The target is an N-acetyltransferase from Oxalobacter aliiformigenes.

Target sequence: MKQPSTEQIVIRQETPADYRAVFDLVSRAFGNAEHADGDEPYLVGRLRKSGAVIEELSLVAEVDGQIAGHILFTEVRAGDTVQLALAPLSVLPVRQNRGIGSLLVNAGHERGKRLGYDYSIVLGNPGYYSRFGYFPAGQIGLKAPFPVPDGCFMVHPLQGKTPVISAIVEYANAFFQKDAC

Starting binder: QLSEEELAAERELRRLIDELFKDLFEEEEREGEEDAGDDGVFPANPLYYAAKVVREWEERRRRQ

Modelled complex:
Amino acid sequence: MKQPSTEQIVIRQETPADYRAVFDLVSRAFGNAEHADGDEPYLVGRLRKSGAVIEELSLVAEVDGQIAGHILFTEVRAGDTVQLALAPLSVLPVRQNRGIGSLLVNAGHERGKRLGYDYSIVLGNPGYYSRFGYFPAGQIGLKAPFPVPDGCFMVHPLQGKTPVISAIVEYANAFFQKDAC
Amino acid sequence: QLSEEELAAERELRRLIDELFKDLFEEEEREGEEDAGDDGVFPANPLYYAAKVVREWEERRRRQ
């Protein structure tokens, strides 16, 4: 019998059975990061409860049956429209160089397209996110709800069109709240 | 119309956010010397940490 020598990466929708593994993943991914305060894995739970999460847009990456990555998209208001915001994205450090983050982003964008959203919005490093076709959100009139460095507040068109949305994005309140543990 | 106190508060928030992103990108550069396509080396999502800065800034203002 012949077994492929490379691991297979499976991208699938998160289920409640994954919640503990995702909690542990986020805890390890944020580990000793300079700004970490231990609340990072609880953010995912708050976002699930917020009503901003669509189940099809919470995705996990499995490597050899183990959760190695997670991405979450939430609905955000942009004027009279509803768009998607990417946050968080978490990948186990030991699984780097496998393209797991790229697979998660691309799968989320494909699902967001099928669901009819116009834009995926991210606040992040343009050195990483430009590979997915993100560009500065100001070009389509979107503004972040707080100061951001130039070029870090970005959008990616999901339908191949770039309608102007002159608005300040309203993120889910869960990003700005901290549950007591 | 913003007062002088509101403008000063907004400038403070801008500086806190700029400092956060500078720190995050410097940490990312140290971690990101690996090959192209490296995903998830950076352990933070800037939105989460920016929201934390905003929340803490608002809390300090309420205590004044």

Every structure here is predicted, and effects on binding are judged by scoring those models, not by measurement.

## Design 1

We begin with isoleucine in place of the binder's Leu20, glutamine in place of Ala51 and histidine in place of Arg55. This scores far below the starting design. Position 20 lets go of target His35, and position 55 of target Gln177 and Lys178. Gln51 trades target Phe175 for Phe146, and the whole binder shifts, so blame is hard to assign.

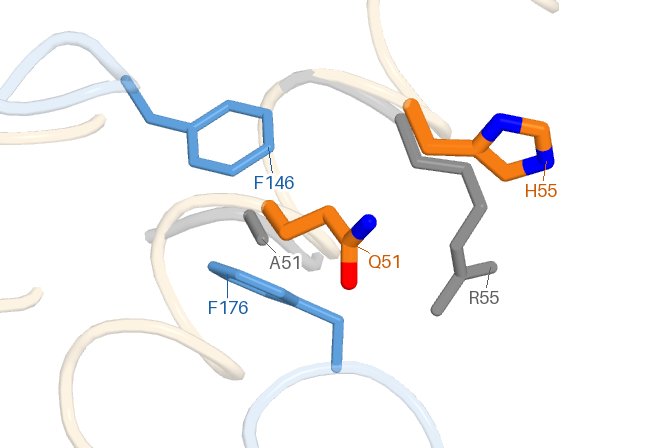
Gln51 and His55 with target Phe146 and Phe176, old binder overlaid on the new pose; old side chains are gray, new ones orange and target residues blue. These views use one predicted model apiece and draw its polar contacts as dashes; a bond that most other predictions lack is treated as absent in the text.

## Design 2

Next come glycine in place of Phe25, tyrosine in place of Glu28 and isoleucine in place of Val54. The result scores below the start. Ile54 keeps valine's partners, target Phe146 and Phe176, so the likelier trouble is in the first helix. Glycine cannot replace a ring lying against target Asn125 and Cys152, and Tyr28 gives up a hydrogen bond to that asparagine.

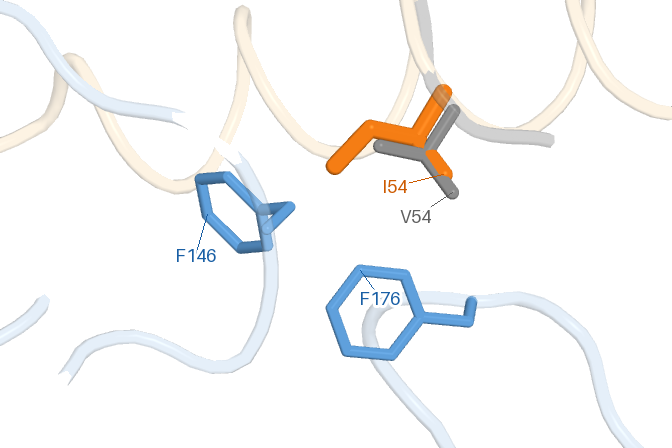
Isoleucine in place of Val54, beside target Phe146 and Phe176.

## Design 3

With proline in place of Glu28, aspartate in place of Tyr49 and glycine in place of Ala51, the design scores far below the start. Tyr49 lay against target Phe30, His35 and Ala36 and hydrogen-bonded to Glu40; aspartate is shorter and shares that glutamate's charge. Gly51 leaves target Phe175 and Phe176, while Pro28 loses the bond to target Asn125 and may strain its helix. The binder also moves.

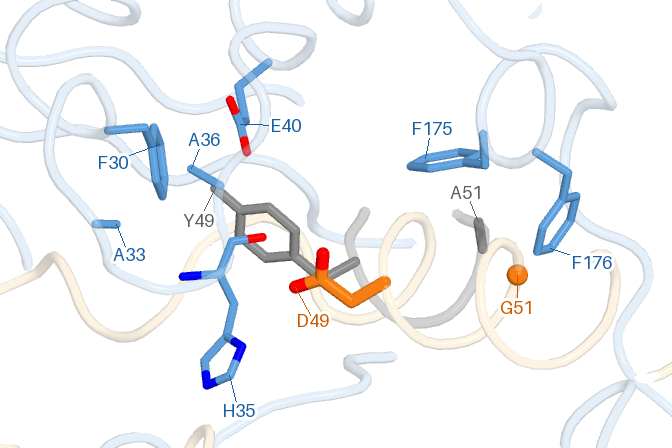
Asp49 and Gly51, with target Phe30, His35, Glu40, Phe175 and Phe176.

## Design 4

Now take phenylalanine in place of Leu47, lysine in place of Tyr49 and isoleucine in place of Val54. Again we score far below the start. Lys49 makes a salt bridge with target Glu40, but loses the ring's contact with Phe30 and Ala36. Phe47 keeps most of leucine's hydrophobic neighbours, and takes over target Phe176 from position 54. Perhaps a charge pair cannot repay the lost packing, or Phe47 is too bulky.

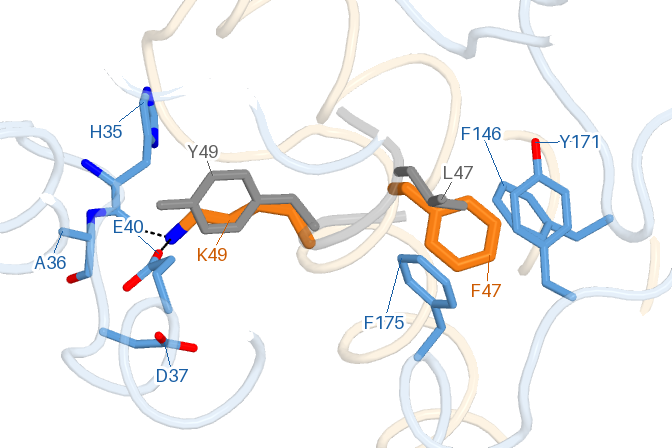
Phe47 and Lys49, with target His35, Glu40, Phe146, Tyr171 and Phe175.

## Design 5

Here we have leucine in place of Phe21, phenylalanine in place of Leu24, asparagine in place of Phe25 and alanine in place of Gly37. Together they score below the start. Phe24 gains contact with target His35. But Leu21, though still against target Leu123 and Pro149, no longer reaches Cys152, and polar Asn25 only grazes it. Uncovering that patch may be the cost.

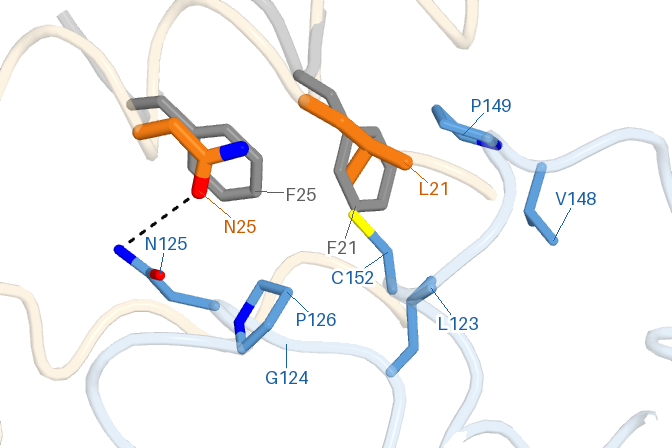
Leu21 and Asn25, with target Leu123, Asn125, Pro149 and Cys152.

## Design 6

Aspartate in place of the binder's Glu34, glutamate in place of Asp38 and isoleucine in place of Ala51 score about level with the start, which we keep. Position 34 has no lasting contact either way. Glu38 gains a backbone-mediated hydrogen bond with target Arg131, and Ile51 adds target Phe146. Meanwhile binder Asn45 loses its bond to target Leu89, so gains and losses may cancel.

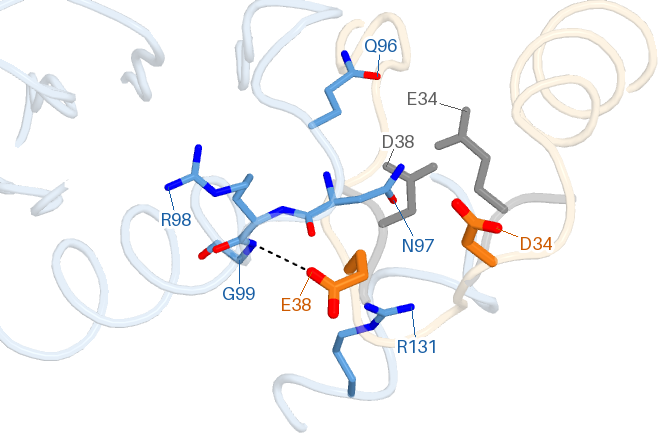
Glu38 and Asp34, with target Gln96, Asn97 and Arg131.

## Design 7

Around the end of the binder's loop, we put arginine in place of Pro43, leucine in place of Asn45 and alanine in place of Pro46. This scores above the start and becomes the best design so far.

Pro43 had no stable partner; arginine lies against target Phe30 and hydrogen-bonds to the backbone of Ala29. Leu45 gives up asparagine's bond to target Leu89, but settles among Phe30, Glu40, Leu43 and Pro88, a largely hydrophobic group. Ala46 keeps target Leu123, and binder Ala44 now pairs backbone to backbone with Leu89. Removing two prolines may let the loop fit better, though no edit is tested alone.

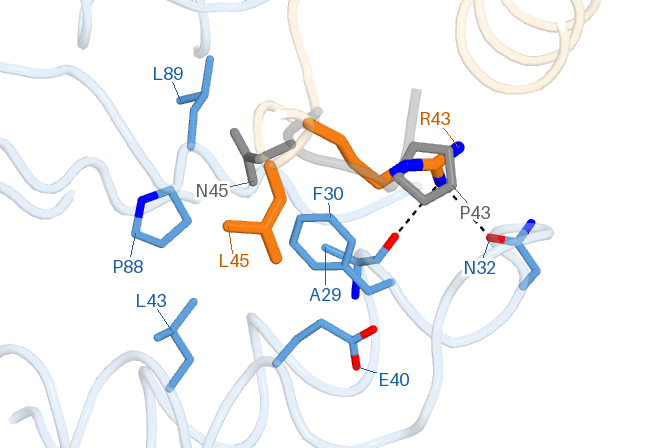
Leu45 and Arg43, with target Ala29, Phe30, Leu43, Pro88 and Leu89.

## Design 8

Building on design 7, we try glutamate in place of Phe21, phenylalanine in place of Glu29 and isoleucine in place of Gly32. The design scores far below it, with no reliable binding pose to inspect. Positions 29 and 32 only brushed the target, whereas Phe21 sat against its Leu123, Pro149 and Cys152. A charge on that hydrophobic patch is the natural suspect.

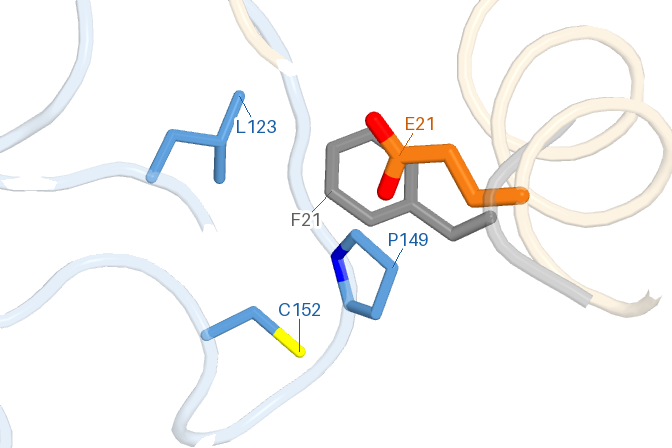
Glutamate in place of Phe21, with target Leu123, Pro149 and Cys152.

## Design 9

This one has phenylalanine in place of Glu29, tryptophan in place of Arg43, threonine in place of Tyr49 and arginine in place of Lys52. It scores below the best design so far. Trp43 abandons target Ala29 and Phe30 for Asn125, and small Thr49 loses the hydrogen bond to target Glu40 and most of tyrosine's packing. Phe29 finds no regular partner. Arg52 keeps the salt bridge to target Asp37 and adds a bond to the His35 backbone, apparently not enough to compensate.

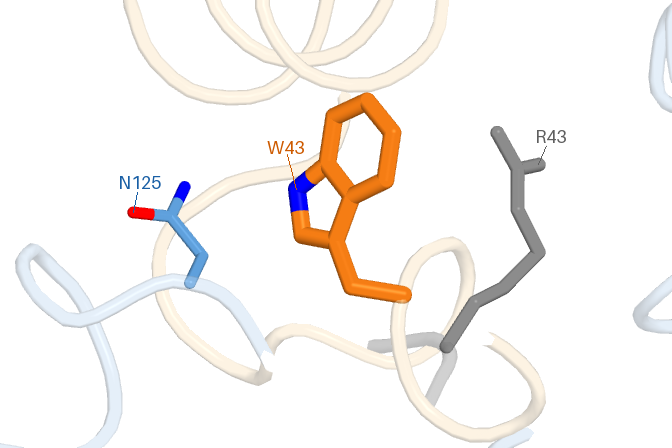
Tryptophan in place of Arg43, near target Asn125, with the old binder overlaid on the new pose.

## Design 10

What about asparagine in place of Asp35, proline in place of both Val41 and Phe42, and glycine in place of Ala44? They score much the same as design 7, which stays. The loop changes partners. It loses its backbone pairing with target Val91 and Leu89, but Pro42 meets target Ala29 and Phe30, and the Gly44 backbone bonds to target Tyr129. Asn35 and Pro41 make little contact. The loop seems to have more than one way to sit.

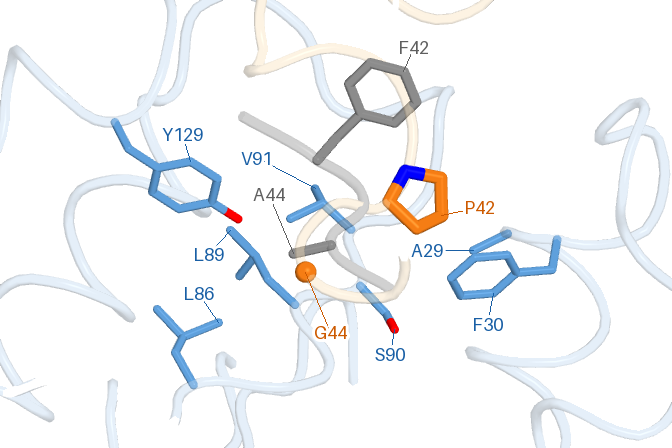
Pro42 and Gly44, with target Ala29, Phe30, Leu89, Val91 and Tyr129.

## Design 11

Tyrosine in place of Glu28, isoleucine in place of Arg30 and arginine in place of Ala50 score far below the best design so far. Position 28 loses hydrogen bonds to target Asn125 and Tyr128, and rests on Ala33 instead; Ile30 makes only slight contact. Arg50 keeps target Phe146 and bonds to the Pro147 backbone, but binder Leu13 and Arg14 lose that proline. The long side chain may crowd a spot where alanine fits.

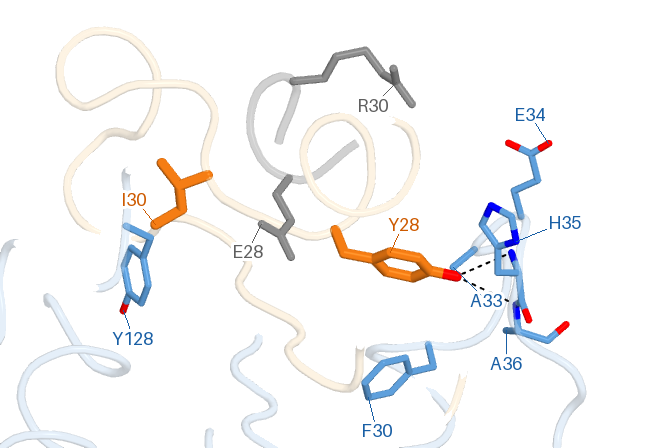
Tyr28 and Ile30, with target Ala33, Glu34 and Tyr128, and the old binder overlaid on the new pose.

## Design 12

Now we use alanine in place of Ile17, valine in place of both Phe21 and Tyr48, and leucine in place of Phe42. The score falls far below design 7, and the prediction settles on no convincing pose. Every edit shrinks a side chain. Valine probably cannot cover the patch under Phe21, and it lacks the hydroxyl for Tyr48's bonds to target Asp37 and Asp39. We cannot separate these losses.

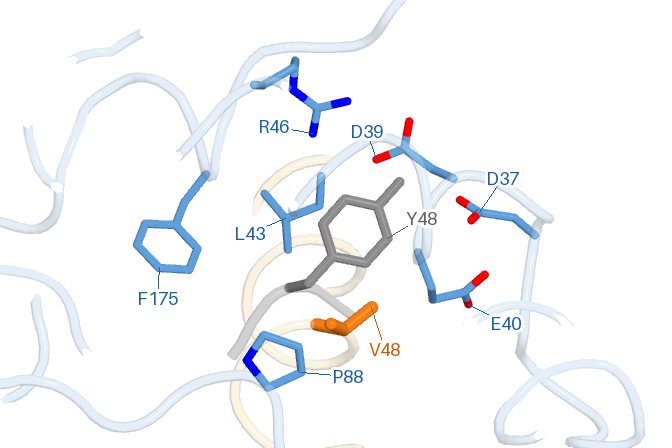
Valine in place of Tyr48, with target Asp37, Asp39, Leu43 and Phe175.

## Design 13

With arginine in place of both Glu27 and Ala44, asparagine in place of the binder's Asp39 and aspartate in place of Arg43, we score roughly even with design 7 and keep that design. Arg27 removes a like-charge pairing with target Glu34, but also a bond to its backbone. Asn39 loses bonds to target Gly101 and Ser102, and Asp43 the bond to target Ala29. Arg44 keeps the Leu89 pairing and adds packing on target Tyr128 and Tyr129, which may restore the balance.

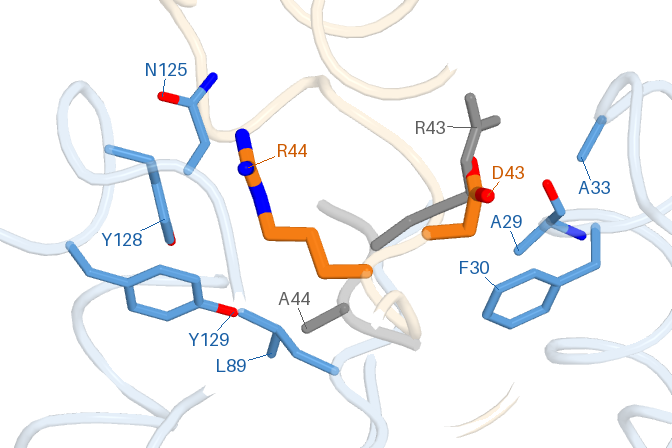
Arg44 and Asp43, with target Ala29, Phe30, Leu89, Tyr128 and Tyr129.

## Design 14

Next are leucine in place of Asp35, proline in place of Val41 and isoleucine in place of Leu47. These score above design 7, and all three carry forward. Leu35 reaches target Gln96, where aspartate had no lasting contact. Valine lay against target Leu89 and Tyr128; Pro41 meets Tyr128 and Tyr129, and proline often stacks well on aromatic rings. Ile47 keeps target Leu123, Phe146, Tyr171 and Phe175, while binder Tyr48 gains Phe175. Closer hydrophobic packing is a plausible explanation.

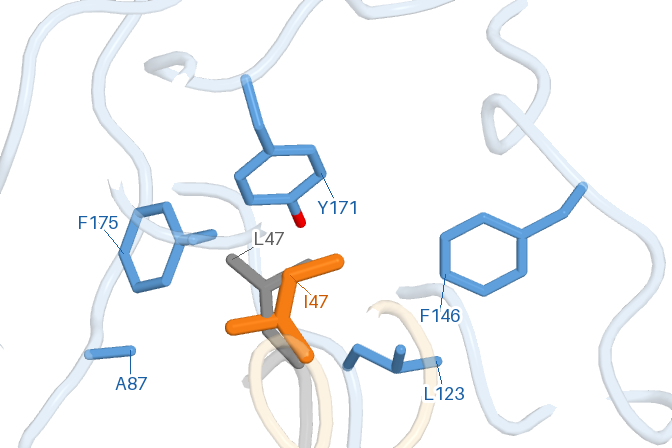
Isoleucine in place of Leu47, among target Leu123, Phe146, Tyr171 and Phe175.

## Design 15

We try phenylalanine in place of Leu35, serine in place of Gly40, glutamine in place of Ala46 and threonine in place of Val54. The combination scores below design 14. Phe35 moves from target Gln96 to Pro93, Ser40 only skims the surface, and Gln46 adds target Gly124. The clearest loss is at 54, where more polar threonine hardly meets target Phe146, but the contacts don't settle the cause.

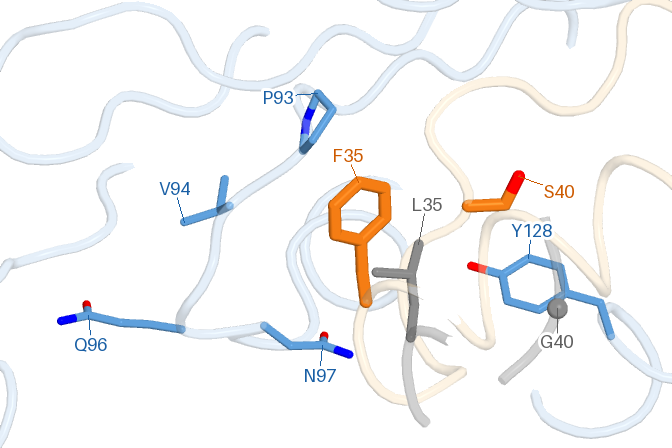
Phe35 and Ser40, with target Pro93, Gln96 and Tyr128.

## Design 16

Here are methionine in place of Phe21, glycine in place of Ala44, arginine in place of Lys52 and glutamine in place of Arg61. This scores above design 14, and we keep all four edits. Long, flexible Met21 holds target Leu123, Pro149 and Cys152, so a ring seems unnecessary. Gly44 sheds side-chain contact with target Leu89 but preserves the backbone pairing. Arg52 supplements the salt bridge to target Asp37 with packing and a bond to the His35 backbone. Gln61, like its predecessor, stays off the target. Nearby, binder Ile17 gains target Phe146, and Glu29 bonds to target Asn125.

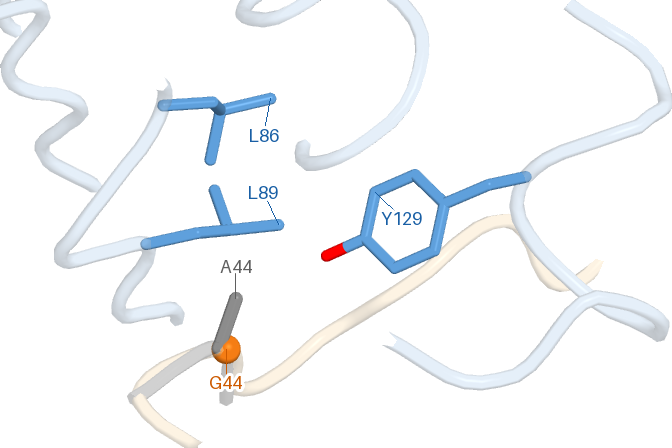
Glycine in place of Ala44, with target Leu86, Leu89 and Tyr129.

## What this target wants

Design 16 is the best overall. It combines the edits of designs 7, 14 and 16, scores far above the start and has a confidently predicted interface.

Final binder: QLSEEELAAERELRRLIDELMKDLFEEEEREGEELAGDDGPFRGLAIYYAARVVREWEERQRRQ

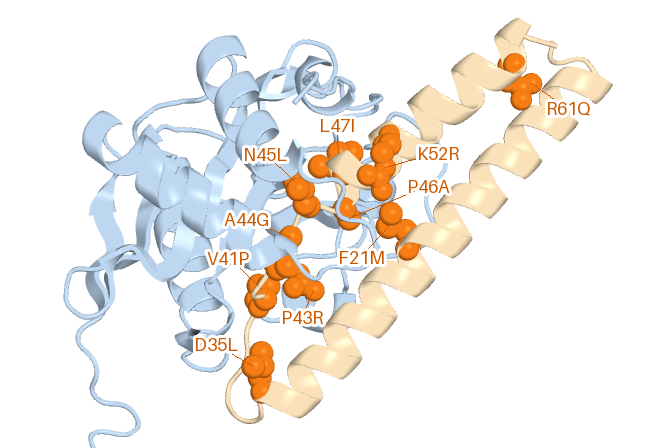
The final complex, target pale blue and binder pale orange, with side chains that differ from the start as orange spheres.

Edits always came in groups, so these preferences are inferences. On the binder's first helix, the predictions favor long or aromatic hydrophobic side chains at 21 and 25, covering target Leu123, Pro149 and Cys152. They also favor keeping Glu28 near target Tyr128.

In the loop, they favor Pro41 against the target's tyrosines, Leu45 against its Phe30 and Leu43, and backbones at 42 and 44 that pair with its Val91 and Leu89. Alternatives at 42 to 44 scored similarly.

On the second helix, they favor aliphatic residues at 47 and 54 and alanine at 50, facing the aromatic cluster around target Phe146. Tyrosines at 48 and 49 offer both packing and hydrogen bonds to target Asp37, Asp39 and Glu40, and a positive charge at 52 pairs with Asp37.

The changes to avoid, going by the predictions, are charge or a short side chain at 21, removal of the rings at 25, 48 or 49, and bulk at 50.